# Tuning a minibinder against adenine phosphoribosyltransferase

Target, adenine phosphoribosyltransferase from Micrococcales: MTPTDHPQTPFSPQPPGLATQHGDSAGLQRASALISTTPDFPTPGVLFRDVTPLLADPRAYRDVLDAMAEPFCADGDAPGFDLVAGIEARGFVMAGGLAAAAGTGVLPIRKAGKLPNPQVTVEYGLEYAEAAIESSGDLTGARVLLVDDVLATGGTLRAARTVVQRLGGTVVGSAVILELEELKGRTLVPGCHAVFTV

Starting minibinder, 85 residues: MNMKELKETLGPSADAIIKALRKHPKYFKSQVEDDPTKAEYYLGYLALAVKIAAEANGKKLSKKEIKAFVKVIVDAIFEYVEENQ

Co-folded model of the target and the binder:
């Protein structure tokens, strides 16, 4: 076997329907095949997955956004949320697209130190690195959907929930494109909706 | 924790992990420093690799020890980037 003969698509999640709430549509199967893979990165034995080619495909991008939002649009007429909160930087991409399609607003949640007058900053240190995220606004009465591209260890999504709650909002759920099951992030974010799981 | 302890604890897997990260060291550094979700992604797998390698070498590590060894590896990669600019 040569490196050029090794297709990237066979390393996509084999039963993506196990994690999806939409079932196994042809559109979602096509979208999952666009997730690229890099073997032995960041460590030997890991198949690194990158959703960027999916985001660059207009049909896959729309199909995945629809799948992310679907559980939160119960009757199909209006969304069950008033804002989509996106976590810097990749979450902004999903939040912008979802909010525009749903007719809602966007709440940016920034890495700490990016806002001149943050109203809420939440620190967390689940891994080696110190991390903090922050935002501003009065979210009293707002229903917020949290979004990001990946559920890894879950610390960032959990911290984002805390940001929204401290600003007075209600988190109706969280949604990601890809869950990395080996990293156990679902233990910290046990209701997260993942379109694909690997 | 230091590099000598890492190699003793993980055995030959220590060098294999560092070699793998050295394939894309500038990308790794930028993502860990600037993107909290990518930091979770990369450091989550690194912590898992440290745990598995230690267990294969007969060592059971606490969560605190795993984090300390992850830091040794991250610092080594960051230094490599600075030395190879």
């Amino acid at each position: 076997m040569t490196p050029t003969d090794h297709p990237q698509t066979p390393f996509s999640p084999q039963p993506p329907g196990l994690a999806t709430q939409h079932g196994d549509s042809a559109g979602l199967q096509r979208a999952s095949a666009l997730i690229s893979t890099t073997p032995d990165f960041p460590t030997p034995g890991v198949l690194f997955r990158d959703v960027t080619p999916l985001l660059a495909d207009p049909r896959a991008y729309r199909d995945v956004l629809d799948a992310m939002a679907e559980p939160f649009c119960a009757d199909g007429d209006a969304p069950g949320f008033d804002l989509v909160a996106g976590i810097e930087a990749r979450g902004f991409v999903m939040a912008g697209g979802l909010a525009a399609a749903a007719g809602t607003g966007v709440l940016p949640i920034r890495k700490a130190g990016k806002l001149p007058n943050p109203q809420v900053t939440v620190e967390y240190g689940l891994e080696y690195a110190e991390a903090a995220i922050e935002s501003s606004g009065d979210l009293t009465g707002a229903r917020v959907l949290l979004v990001d591209d990946v559920l890894a260890t879950g610390g960032t999504l959990r911290a984002a929930r805390t940001v929204v709650q401290r600003l007075g909002g209600t988190v109706v759920g969280s949604a990601v494109i890809l869950e990395l099951e080996e990293l156990k992030g679902r233990t910290l974010v046990p209701g997260c909706h993942a379109v694909f799981t690997v | 924790m230091n590099m000598k302890e890492l190699k003793e604890t993980l055995g030959p897997s220590a060098d294999a992990i560092i070699k793998a990260l050295r394939k894309h060291p500038k990308y790794f550094k930028s993502q860990v420093e600037d993107d909290p979700t990518k930091a979770e992604y990369y450091l989550g797998y690194l912590a898992l690799a440290v745990k598995i390698a230690a267990e294969a070498n007969g060592k059971k590590l606490s969560k605190k020890e795993i984090k300390a060894f992850v830091k040794v590896i991250v610092d080594a990669i960051f230094e490599y980037v600075e030395e190879n600019q």

The site includes a target stretch carrying Phe41, Pro42 and Phe48, a loop leading from Asp149 to Thr156, an edge formed by Glu127 and Tyr128, and the charged Arg90, Lys111 and Glu182. The binder's helix 4 makes most of the contacts, flanked by helices 2, 3 and 5.

None of these binders has been made or assayed, so all structures and outcomes are computed predictions. Each candidate is compared with the parent sequence, meaning the best design so far.

## Helix 4 at the glycine and threonine loop

The first candidate is Glu40Leu + Gly44Val. Binder Glu40 hydrogen-bonds to target Thr153 and Thr156 and to the backbone of Gly154, Gly155 and Thr156, while Gly44 grazes target Thr153 and Leu183. The pair scores far below the parent sequence and is dropped. No reliable bound structure emerges. Leucine cannot make those side-chain hydrogen bonds and valine may crowd the loop, but either edit could be responsible.

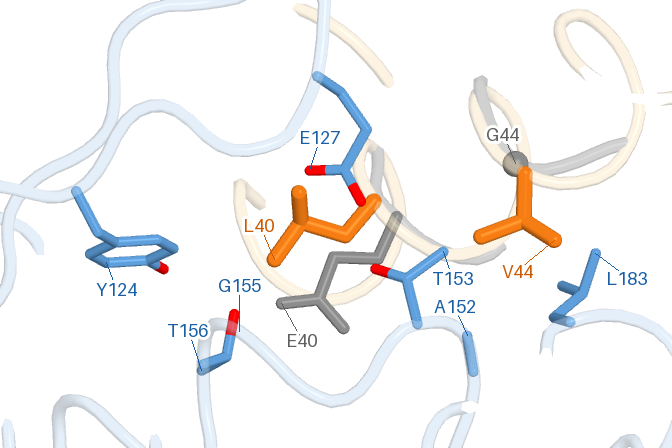
Glu40Leu + Gly44Val overlaid on the earlier pose near target Thr153, Thr156 and Leu183, with old side chains gray, new ones orange and target residues blue. Dashes in these pictures mark polar contacts in a single prediction; the description keeps to bonds found in a majority of the models.

Glu40Gln swaps that same hydrogen-bonding carboxylate for an amide. It ranks level with the parent sequence, which stays. Gln40 keeps the bonds to both target threonines and both glycines, suggesting that a polar head group suffices here without a negative charge.

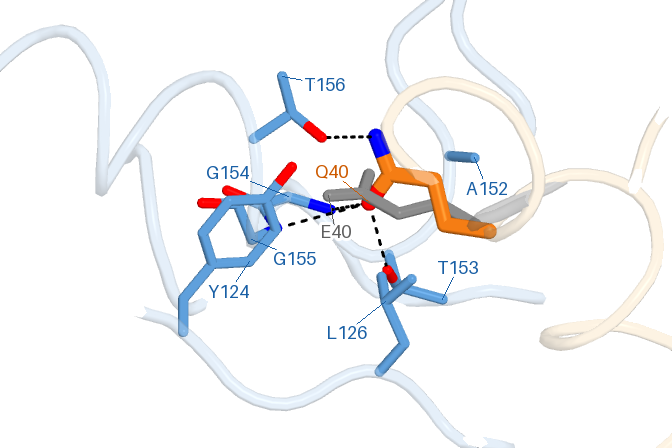
Glu40Gln beside target Ala152, Thr153, Gly154, Gly155 and Thr156.

## The charged rim

Ile52Arg changes a helix 4 residue that has no lasting contact with the target. This candidate is superior by the score and becomes the parent sequence. Arg52 forms a salt bridge with target Glu182, probably because its long, positive side chain reaches a partner that isoleucine cannot use. Binder Gln31, Asp35 and Lys38 also gain contacts with target Arg90, which may contribute.

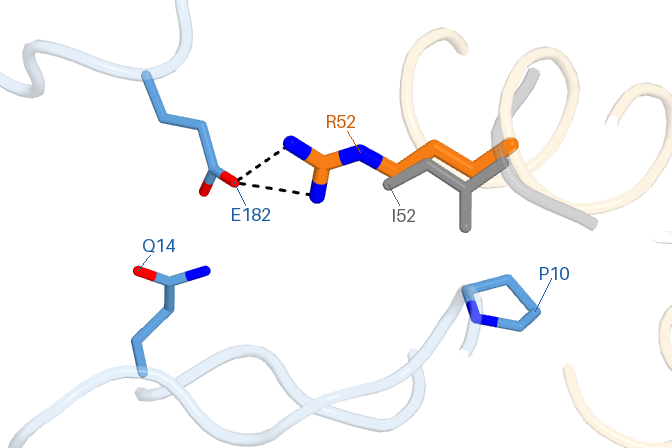
Ile52Arg with target Pro10, Gln14 and Glu182.

Asp34Ser is in helix 3, where the aspartate, initially salt-bridged to target Lys111, now only brushes it. The ranking hardly moves, and Asp34 is retained. Serine is equally marginal, so there is apparently little to lose here.

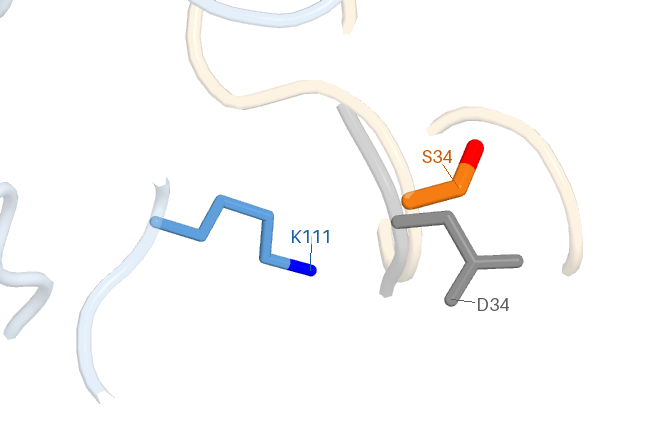
Asp34Ser near target Lys111.

## Helix 5 at Tyr128

Lys71Arg replaces a lysine that lies against target Tyr128. It scores about the same and is not adopted. Arg71 adds a hydrogen bond to that tyrosine's backbone, and binder Asp75 also bonds to Tyr128. Binder Gln31 and Asp35 lose their links to target Arg90, however, so gains and losses may cancel.

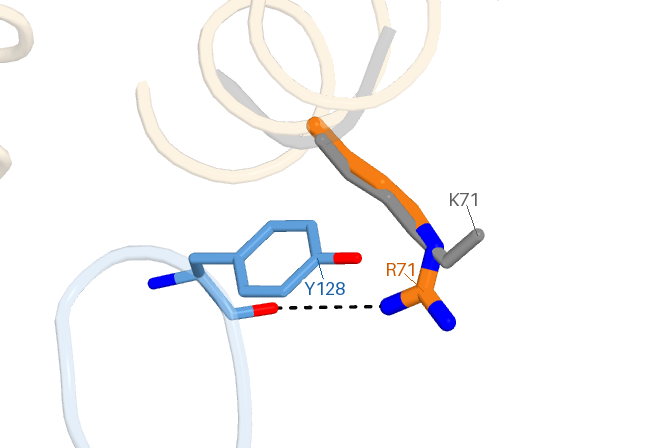
Lys71Arg against target Tyr128.

## Helix 4 beside Arg90

Lys38Met + Lys51Glu alters two helix 4 lysines. Lys38 forms a salt bridge with target Asp149 but also presses against the like-charged Arg90, whereas Lys51 has no regular target partner. The candidate ranks better, and both edits enter the parent sequence.

Met38 rests on target Phe48, Glu51 stays clear of the target, and binder Gln31 and Asp35 let go of Arg90. Trading charge repulsion for a nonpolar contact is a plausible explanation. Still, Glu51 could act through overall charge or helix stability, and neither edit is tried alone.

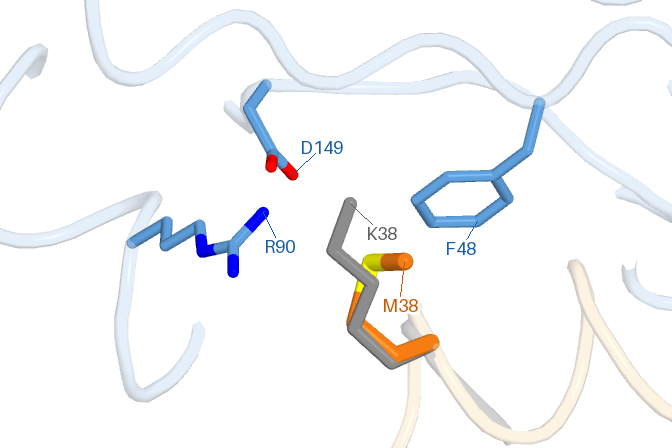
Lys38Met among target Phe48, Arg90 and Asp149.

## The flanks of the interface

Lys67Gln, in helix 5, removes the charge from a residue leaning on target Glu127. The result is a tie, so the lysine stays. Gln67 keeps that contact, which seems not to require a positive charge.

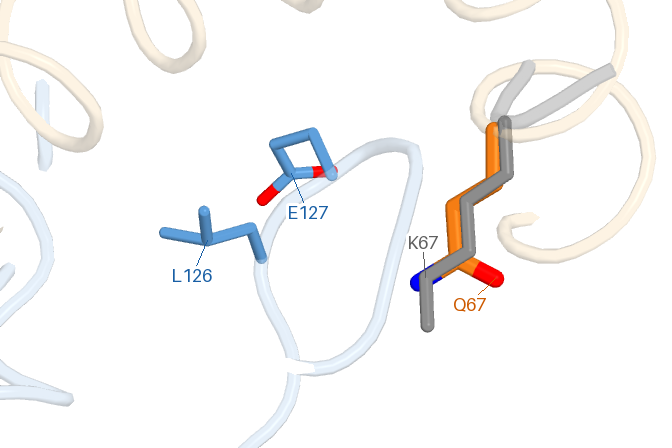
Lys67Gln next to target Leu126 and Glu127.

In helix 2, Leu21Ile changes a side chain that meets target Pro42. It is neither superior nor inferior by the score and is set aside. Ile21 meets the same proline, so either aliphatic shape appears adequate.

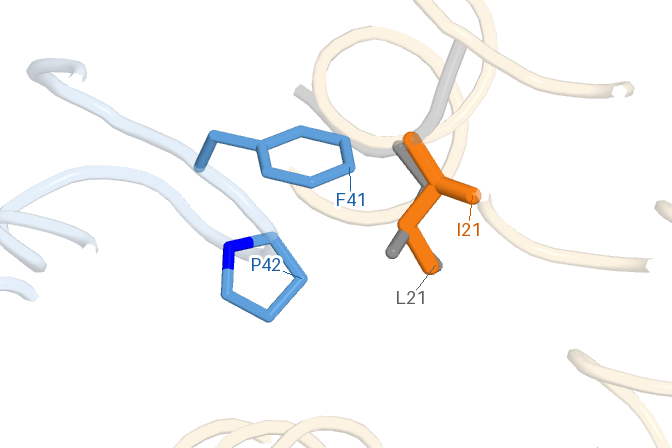
Leu21Ile beside target Phe41 and Pro42.

Asp35Phe falls in the loop before helix 4, where the aspartate currently just skims target Glu88 and Ala89. The candidate ranks alongside the parent sequence and is not kept. The new ring settles on Ala89, perhaps too small a surface to matter.

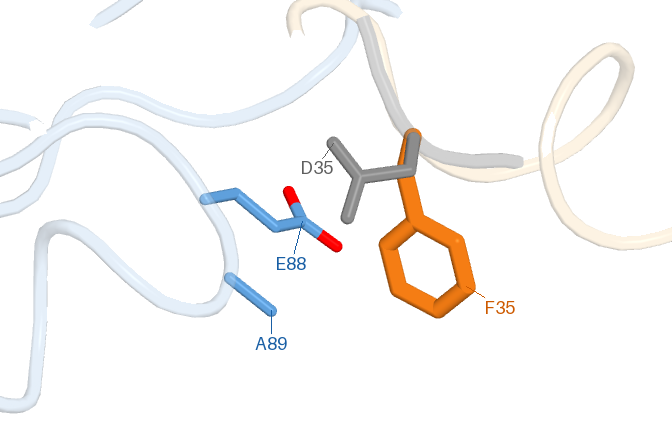
Asp35Phe near target Glu88 and Ala89.

## Helix 4 and the nonpolar patches

Tyr42Met replaces a binder ring that sits against target Phe41 and Phe48. It scores above the parent sequence and takes its place. Met42 keeps both contacts and adds target Pro42, while binder His24 reaches target Thr38, binder Tyr27 reaches Phe48, and the salt bridge from Asp35 to target Arg90 returns. Flexible methionine probably fits this patch more closely than a rigid ring, letting its neighbors settle in.

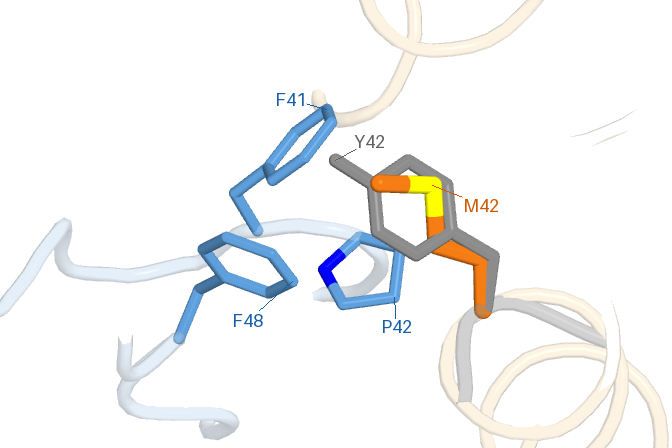
Tyr42Met with target Phe41, Pro42 and Phe48.

Leu48Ile + Phe78Ile edits helices 4 and 5. Binder Leu48 contacts target Glu182 and Leu183, and Phe78 is at the fringe of target Tyr128. With no real change in rank, the parent sequence stands. Ile48 touches Glu182 but not Leu183, and Ile78 remains peripheral, so these modest losses seem tolerable.

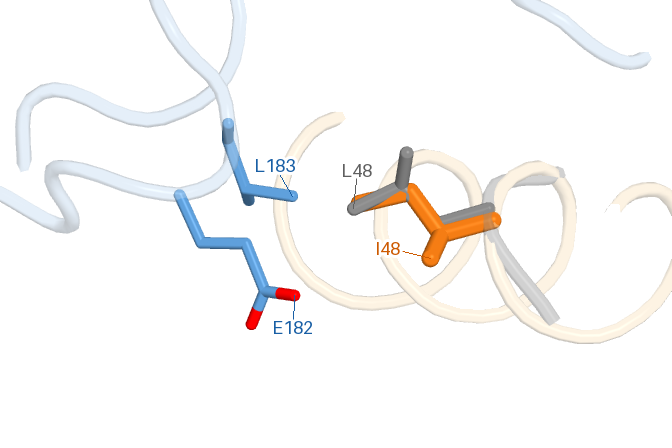
Leu48Ile beside target Glu182 and Leu183.

## Around helices 2 and 3

Next comes Ala20Phe + Asp35Leu. Ala20, in helix 2, nestles against target Thr43 and Pro44, and Asp35 has its salt bridge to target Arg90. This candidate is inferior by the score and is discarded.

Phe20 contacts target Asp40 and Pro44 but not Thr43, and Leu35 trades the salt bridge for Ala89. Binder Ile17, His24 and Tyr45 lose contacts too. The bulky ring may displace helix 2, a suspicion supported by the earlier neutral result for Asp35Phe. That parent sequence lacked the salt bridge, though, so the cause remains open.

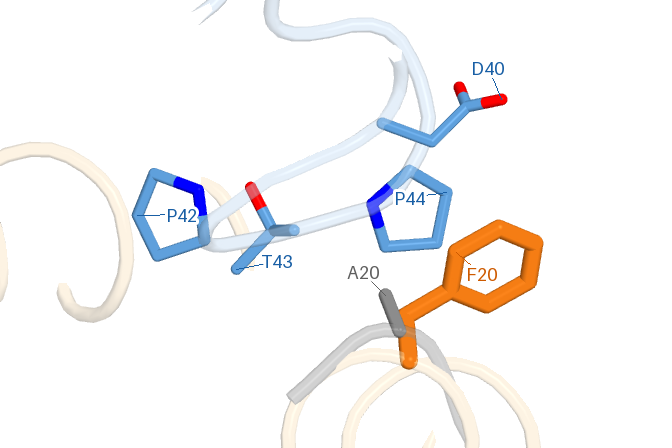
Ala20Phe with target Asp40, Pro42, Thr43 and Pro44.

In Lys23Val + Ala47Gly, the helix 2 lysine lightly touches target Pro39 and Asp40, and the helix 4 alanine abuts target Glu127. The pair scores on a par with the parent sequence and is not carried forward. Neither replacement holds a target contact, implying that the originals contribute little.

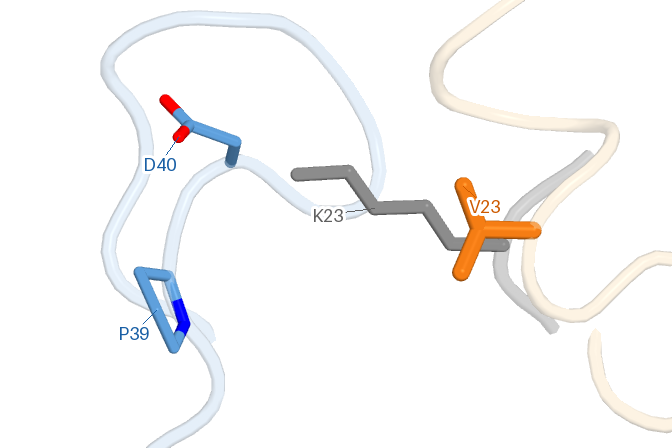
Lys23Val near target Pro39 and Asp40.

Val32Gln changes a helix 3 residue in glancing contact with target Tyr128. It ranks no better or worse, so valine remains. Gln32 only grazes target Lys111, consistent with an undemanding edge position.

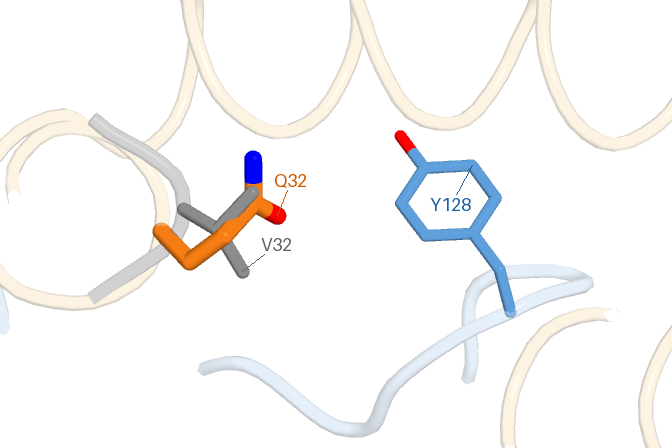
Val32Gln with target Tyr128.

## The contact faces of helices 4 and 5

Tyr45Phe + Ala49Gly trims two helix 4 side chains. Tyr45 hydrogen-bonds to target Gln14 and lies among Pro42, Val46, Glu182 and Leu183, while Ala49 touches target Thr43. The score is essentially unchanged, and both originals stay. Phe45 loses Gln14 but keeps the other partners, and Gly49 scarcely reaches Thr43. The tyrosine's hydroxyl therefore looks dispensable.

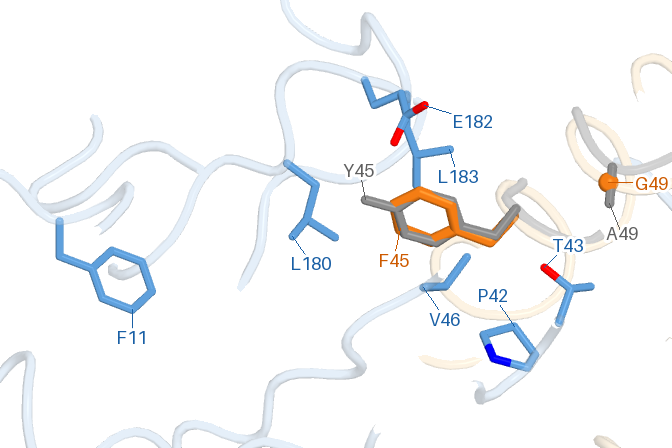
Tyr45Phe + Ala49Gly among target Pro42, Thr43, Val46, Glu182 and Leu183.

Lys71Met revisits the helix 5 lysine on target Tyr128. It too ranks even and is left out. Met71 covers the same residue, suggesting that the long carbon chain shared by lysine, arginine and methionine is enough.

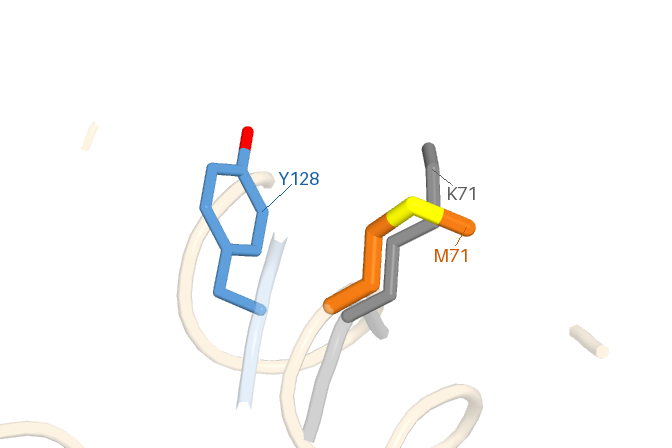
Lys71Met against target Tyr128.

## What the target asks of a binder

The best design carries Lys38Met + Tyr42Met + Lys51Glu + Ile52Arg. It scores far above the starting design, with a confidently predicted interface.

Final sequence: MNMKELKETLGPSADAIIKALRKHPKYFKSQVEDDPTMAEYMLGYLALAVERAAEANGKKLSKKEIKAFVKVIVDAIFEYVEENQ

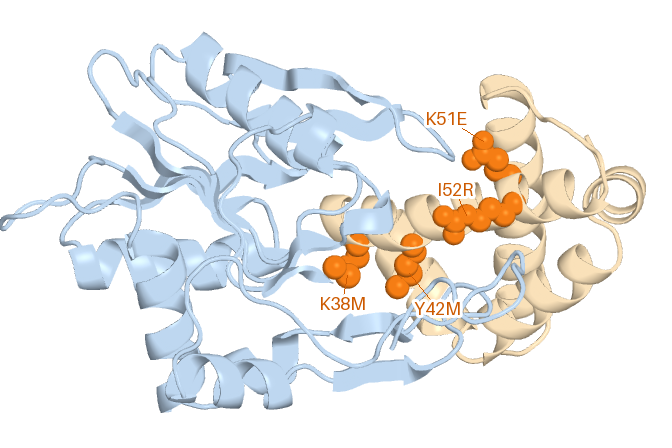
The final complex, with the target pale blue, the binder pale orange and side chains that differ from the start as orange spheres.

The predictions favor an interface built on helix 4, with a hydrogen-bonding Glu or Gln at binder position 40 facing the target's Thr153 to Thr156 stretch. They favor methionine at 42 against target Phe41, Pro42 and Phe48, and arginine at 52 opposite target Glu182. Methionine at 38 suits the surroundings of target Arg90, although it is only evaluated together with Glu51.

Either Tyr or Phe serves at binder position 45. Binder Thr37 and Tyr41, never edited, supply modelled hydrogen bonds to target Asp148 and the backbone of Arg49. Binder positions 21, 32, 34, 67 and 71 accept the alternatives tried without predicted gain.

The predictions argue against combining larger nonpolar residues at binder positions 40 and 44, or a bulky ring at 20 with loss of Asp35. More tentatively, they favor keeping positive charge away from target Arg90.